Substitutions in an antibody Fv against a UPAR/Ly6 domain-containing protein

The target was a UPAR/Ly6 domain-containing protein from Oncorhynchus, possibly a single domain of it.

Target sequence: VFVFCTGFLLFTVDCCGLRCNLCIGNGCRNTVETCRIDHDTCATVIFKYPLPISYFKRCMKMSAYMLLGSNKDIDAYCCTTNQCN

Starting Fv, numbered sequentially along each chain: VH: DVQLQESGPSLVKPSQTLSLTCSVTGDSVTSGAWSWIRKFPGNRLEYMGYVLSNGTIIYNPSLKSRISITRDTSKNQYYLDLNSVTTEDTATYYCANISRNYWGQGTLVTVSA VL: DIVLTQSPATLSVTPGNSVSLSCRASQSIDLLLHWYQQKSHESPRLLIKFATQLQSGIPSRFSGSGSGTDFTLSINSVETEDFGMYFCQQLDDDPLTFGGGTKLEIK

Computed backbone of the complex, before any changes:
Amino acid sequence: VFVFCTGFLLFTVDCCGLRCNLCIGNGCRNTVETCRIDHDTCATVIFKYPLPISYFKRCMKMSAYMLLGSNKDIDAYCCTTNQCN
Amino acid sequence: DVQLQESGPSLVKPSQTLSLTCSVTGDSVTSGAWSWIRKFPGNRLEYMGYVLSNGTIIYNPSLKSRISITRDTSKNQYYLDLNSVTTEDTATYYCANISRNYWGQGTLVTVSA
Amino acid sequence: DIVLTQSPATLSVTPGNSVSLSCRASQSIDLLLHWYQQKSHESPRLLIKFATQLQSGIPSRFSGSGSGTDFTLSINSVETEDFGMYFCQQLDDDPLTFGGGTKLEIK
């Protein structure tokens, strides 16, 4: 891995995708997913209604995250470092 | 009390540009995500694109060279321009905000020579 | 693009009976699916958000279930006002897409 690989290493680590906590469904335990190239954020999405409160954590495209967060029944949080959610 | 109203021509000739306006009252076009959606004859729905609160615009790739969505925050309006239309662009056009469940009433646009 | 396949295309039912409508996604979309009703000459009406959550103002005879790739809209004791088109819509990835619809009609 060469001078281009130093750039390639930075590029390929980032090109292999962000890594996010994955937790889907009631009572889930965090696992780790490597994001698809077009998923650029780690999200936590909380459904405030109906009770009891439910949530998921996963990789998301920023536009999908922003679309969800505009819903008044959802609290959404995102971050862009590995396993930050 | 939020209302969305589509306005524009009901008839457009092939090869022309279809231009529609969505006028929003009761909420700001800078708030949330604002969309254009169309329904073809035969009840097929297509999500054309949307603008996010930060100004980012997402277009359906099937339309990407022909579509433009813009907004005017001072008039609280957002717009659709669809270039080079054909008869296959005949549809009912809706403006909408899906995440807040706002829909306009729809406007039928016919593309005919 | 994520393809949503709705079945059946047409469903005939006598009022008072219960029905289920299917929507299948070409890849997992978790819970990121809405159900809409659309009657002739009206805008779509949101029924179920995020696969299972009943929208405010929608009668409780409507319910949604499923996650991942297989989703169901159920209508318990269909009323005459329920006839029309039903669409699912995914919110997981761009472009956002709709299913082809199910027509619910009186038997």

All structures and outcomes described here were predicted by computation and assessed at the interface, not measured.

The first mutant carried heavy-chain L52G in CDR-H2, where the leucine had rested against target S63 and M66. It ranked far lower than the starting design, which remained the template. No reliable pose emerged, so new contacts could not be assigned. Glycine probably removed useful packing and may also have loosened the loop.

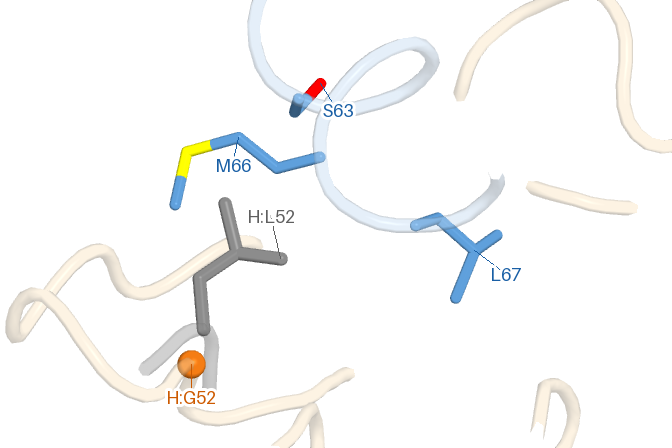
Heavy-chain L52G overlaid on the earlier pose near target S63, M66 and L67, with the old side chain gray, the new residue orange and target residues blue. In every panel, a dashed line is a polar contact in that particular model; only those that persist from model to model count as bonds in the text.

Light-chain D30V replaced a CDR-L1 aspartate that lay against target I24 and formed a salt bridge with target R58. The modelled interface improved, and this mutant became the template. Valine still touched both residues and added target F56, suggesting that nonpolar packing was worth more here than the charge pair.

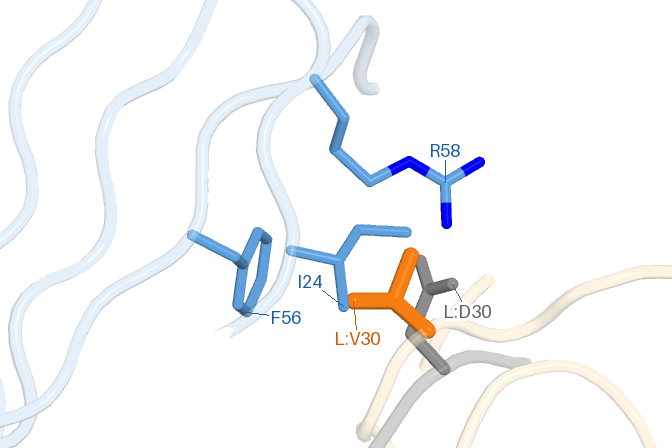
Light-chain D30V with target I24, F56 and R58.

In CDR-L3, light-chain D94T altered a residue with a salt bridge to target K61 and a hydrogen bond to target S63. The ranking hardly moved, and the template was kept. Threonine retained the S63 bond, held K61 through a backbone hydrogen bond and touched target A64. Light-chain D93 took over the salt bridge, perhaps compensating for the change.

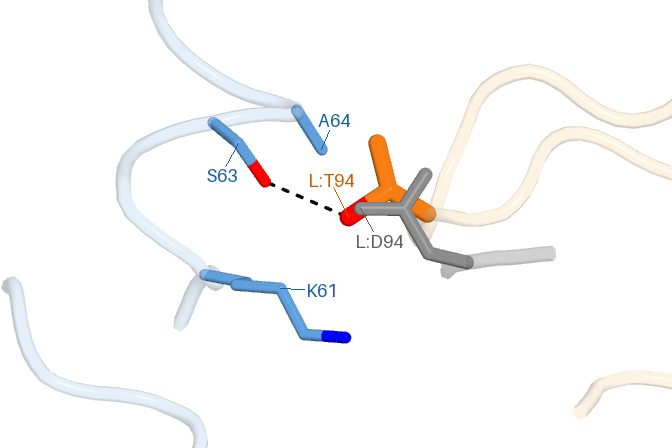
Light-chain D94T with target K61, S63 and A64.

Light-chain L96F enlarged a CDR-L3 side chain that contacted target L67. This mutant ranked lower and was dropped. Phenylalanine reached target A64 as well as L67, and further contacts appeared elsewhere, so the contacts did not explain the decline. The rigid ring may have fitted the space less comfortably.

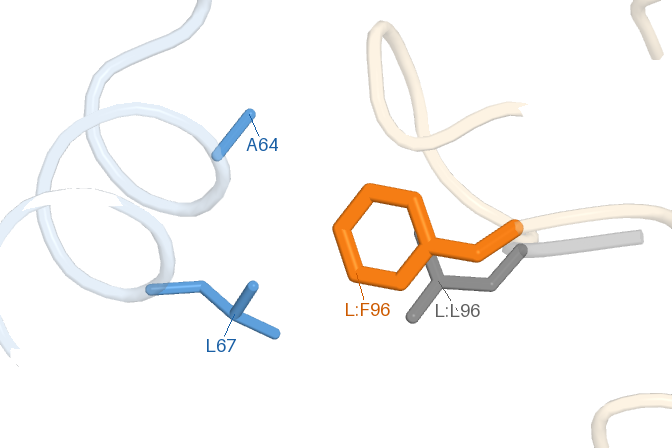
Light-chain L96F beside target A64 and L67.

Heavy-chain R100K exchanged a CDR-H3 arginine that hydrogen-bonded to the backbone of target S70 and sat near the like charge of target K72. The modelled interface was about as good as before, and arginine stayed. Lysine only grazed S70, implying that the hydrogen bond contributed little.

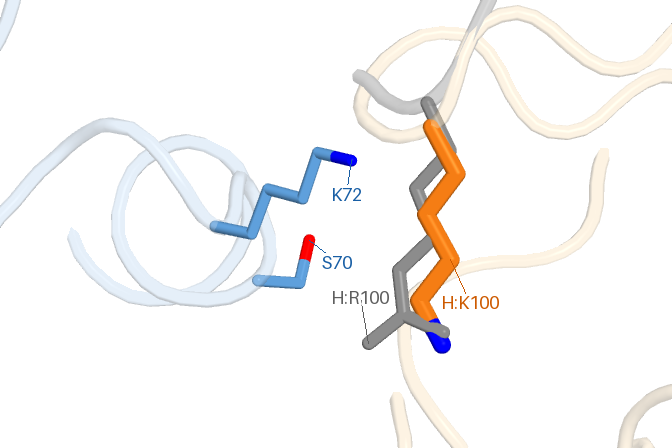
Heavy-chain R100K near target S70 and K72.

Light-chain L32F placed a ring where the CDR-L1 leucine met target F56 and L68. The modelled interface deteriorated, so leucine was retained. Phenylalanine kept both partners and added target R58, but light-chain V30 lost contact with F56. The larger residue seemed to disturb its neighbour's packing.

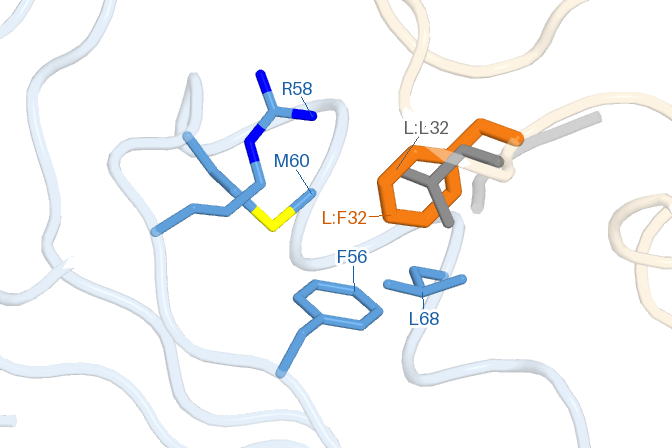
Light-chain L32F among target F56, R58, M60 and L68.

Heavy-chain N54R lengthened a CDR-H2 residue that leaned on target M66. It ranked level with the template and was not adopted. Arginine found no stable partner on the target, which suggested that the M66 contact from this position was dispensable.

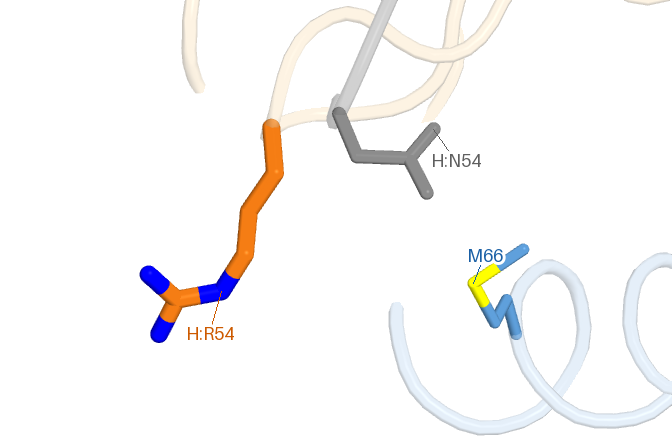
Heavy-chain N54R near target M66.

Light-chain L31I shifted the branch point of a CDR-L1 side chain that had only brushed target F47. The mutant ranked higher and became the template, with V30 retained. Isoleucine settled against target F47 and I53, while light-chain S28 gained a backbone hydrogen bond to target R58 and light-chain T52 met target P52. Since the two side chains are isomers, a better match of shape to this hydrophobic patch was the likely cause.

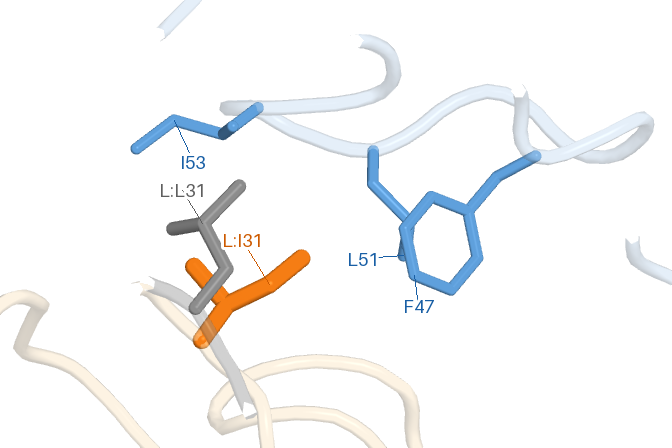
Light-chain L31I with target F47, L51 and I53.

Light-chain I31Y then put an aromatic residue in place of the isoleucine lying against target F47 and I53. The ranking fell, and I31 stayed. Tyrosine touched target F47 and F56 but not I53, and both the light-chain S28 hydrogen bond and the salt bridge from light-chain K49 to target D73 disappeared. Its bulk may have shifted the surrounding interface.

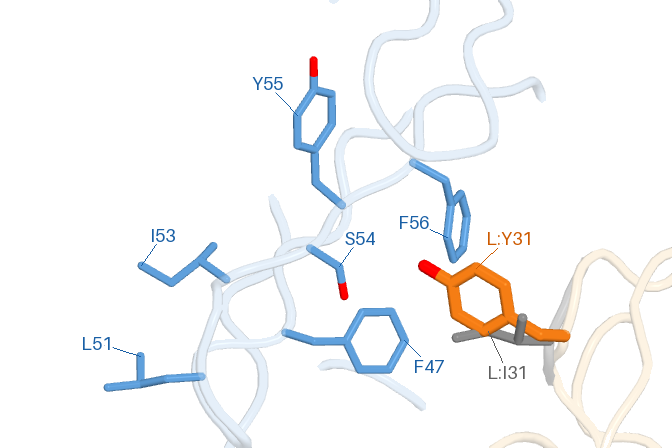
Light-chain I31Y with target F47, L51, I53 and F56.

Light-chain L32Y returned to the leucine that contacted target F56 and L68. The modelled interface deteriorated sharply, and the substitution was discarded. Tyrosine additionally reached target R58 and M60, but light-chain V30 again lost F56, and light-chain S28 and D93 lost hydrogen bonds. Both rings tried here appeared to crowd the site, and partly burying a hydroxyl may have added to the cost.

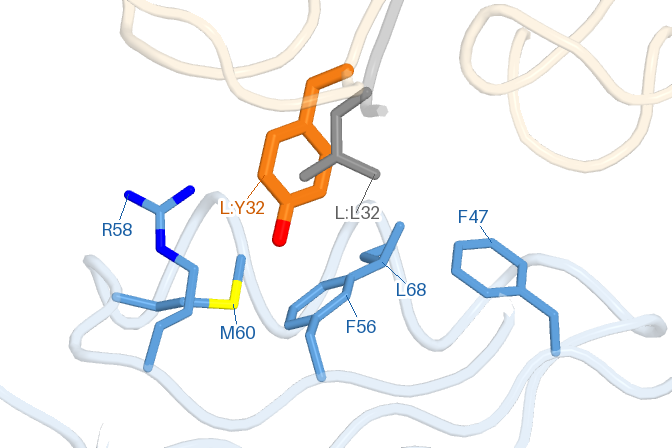
Light-chain L32Y among target F47, F56, R58, M60 and L68.

Heavy-chain Y50H changed a CDR-H2 tyrosine in glancing contact with target S63, A64 and L67. The ranking was essentially unchanged, as was the template. Histidine packed against L67, while heavy-chain L52 lost target S63 and heavy-chain N54 lost target M66. Gains and losses probably cancelled.

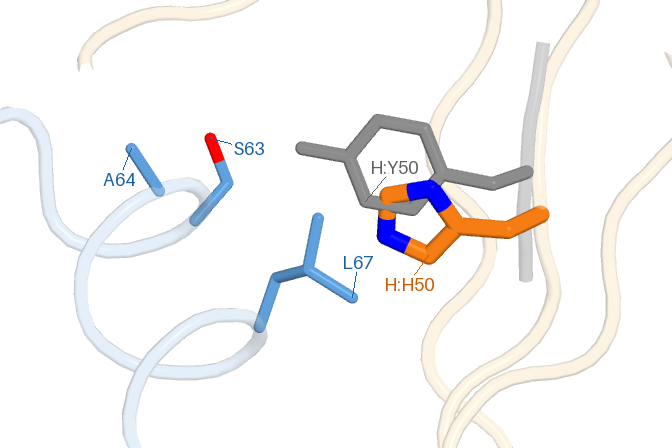
Heavy-chain Y50H beside target S63, A64 and L67.

Light-chain K49N replaced a framework lysine paired with target D73. The mutant ranked about the same, and lysine was kept. Asparagine gave up the salt bridge and merely skimmed target Y49, so this charge pair apparently offered little net benefit.

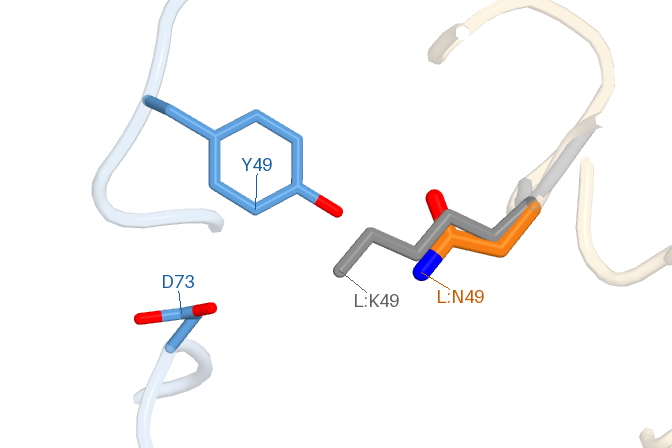
Light-chain K49N near target Y49 and D73.

Heavy-chain G32N added a side chain at a CDR-H1 position that scarcely reached target S70. It made no appreciable difference and was not carried forward. Asparagine was just as marginal a partner for S70, suggesting a peripheral position despite some rearranged contacts elsewhere.

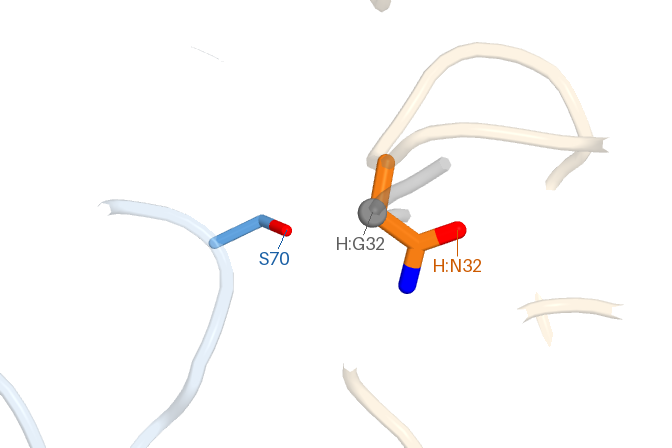
Heavy-chain G32N near target S70.

Light-chain F50V shortened the CDR-L2 residue that lay against target F47, N71 and I74. This mutant ranked far lower and was set aside. Valine touched target F47 and F56 but no longer N71 or I74, and light-chain V30 lost F56. It was probably too small to span the surface covered by the ring.

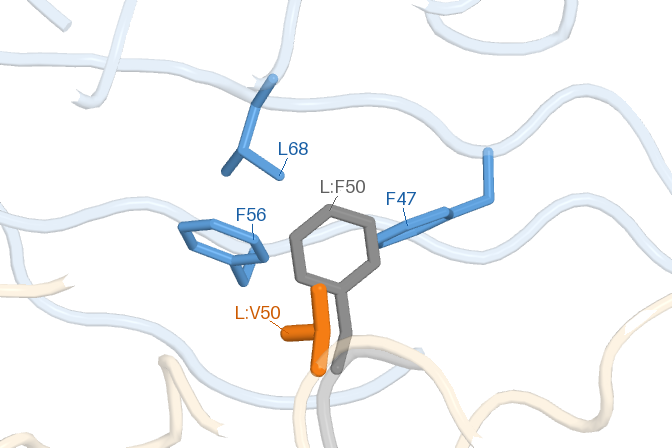
Light-chain F50V with target F47, F56 and L68, the earlier binder overlaid on the new pose.

Light-chain V30T swapped a methyl group for a hydroxyl in the valine that contacted target I24, F56 and R58. A large deterioration of the modelled interface followed, and valine remained. Threonine held only I24, and light-chain S28 and D93 lost their hydrogen bonds to target R58 and H39, respectively. Because the two residues are nearly alike in shape, the result pointed to a need for nonpolar character.

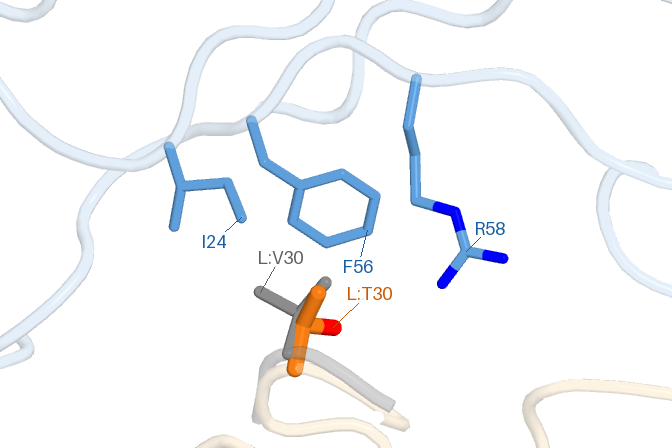
Light-chain V30T with target I24, F56 and R58.

Light-chain F50W enlarged the ring that rested on target F47, N71 and I74. The modelled interface improved, and the substitution joined V30 and I31 in the template. Tryptophan kept those partners, added target L68 and hydrogen-bonded to target D73, although light-chain D94 lost its salt bridge to target K61. The indole probably suited this mixed surface by combining a broad face with a hydrogen-bond donor.

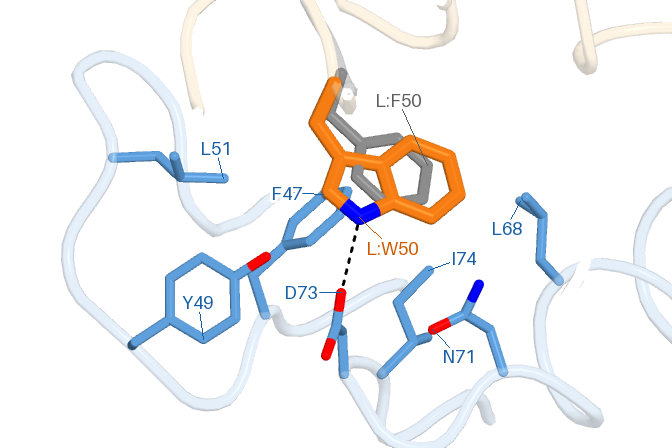
Light-chain F50W among target F47, L68, N71, D73 and I74.

Heavy-chain N54S trimmed the CDR-H2 asparagine that touched target M66. The ranking held steady, and the template stood. Serine made only faint contact with M66, agreeing with the arginine mutant that little seemed to depend on this side chain.

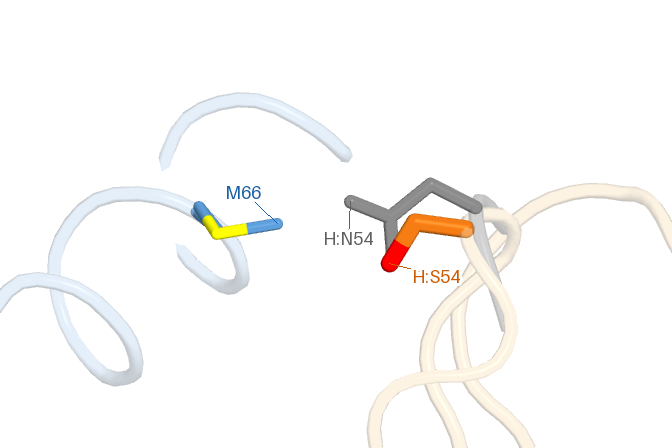
Heavy-chain N54S near target M66.

The best design combined light-chain D30V, L31I and F50W with an unchanged heavy chain. It ranked far higher than the starting Fv, and its interface was predicted with confidence.

Final sequence: VH: DVQLQESGPSLVKPSQTLSLTCSVTGDSVTSGAWSWIRKFPGNRLEYMGYVLSNGTIIYNPSLKSRISITRDTSKNQYYLDLNSVTTEDTATYYCANISRNYWGQGTLVTVSA VL: DIVLTQSPATLSVTPGNSVSLSCRASQSIVILLHWYQQKSHESPRLLIKWATQLQSGIPSRFSGSGSGTDFTLSINSVETEDFGMYFCQQLDDDPLTFGGGTKLEIK

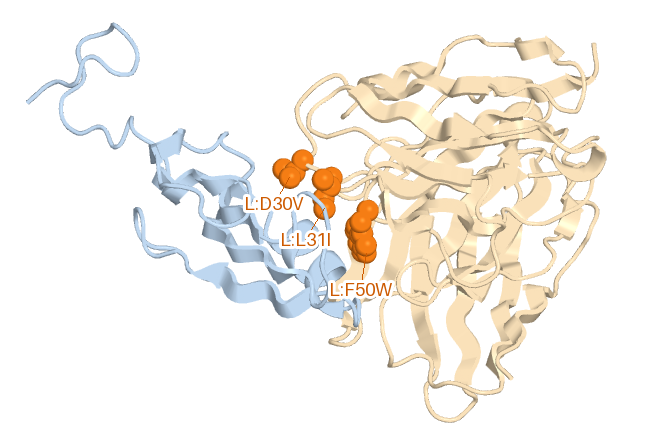
The whole final complex, with the target pale blue, the binder pale orange and the side chains that differ from the start as orange spheres.

Overall, the predictions favored a binder whose light-chain CDR-L1 and CDR-L2 closely fitted the hydrophobic target residues I24, F47, I53, F56, L68 and I74. On the light chain, this meant a small nonpolar valine at 30, a beta-branched isoleucine at 31, leucine at 32 and a large aromatic residue at 50, preferably tryptophan, which also bonded to target D73. Against the target helix bearing M66 and L67, leucine was preferred to the alternatives tried at heavy-chain 52 and light-chain 96. Heavy-chain 32, 50, 54 and 100 and light-chain 49 and 94 tolerated the substitutions tested without benefiting from them.

The predictions disfavored aspartate or threonine at light-chain 30, aromatic rings at light-chain 31, 32 and 96, and loss of bulk at light-chain 50 or heavy-chain 52. For predicted binding to this target, well-fitted nonpolar packing appeared to matter more than the salt bridges tested or the extra contacts made by an oversized side chain.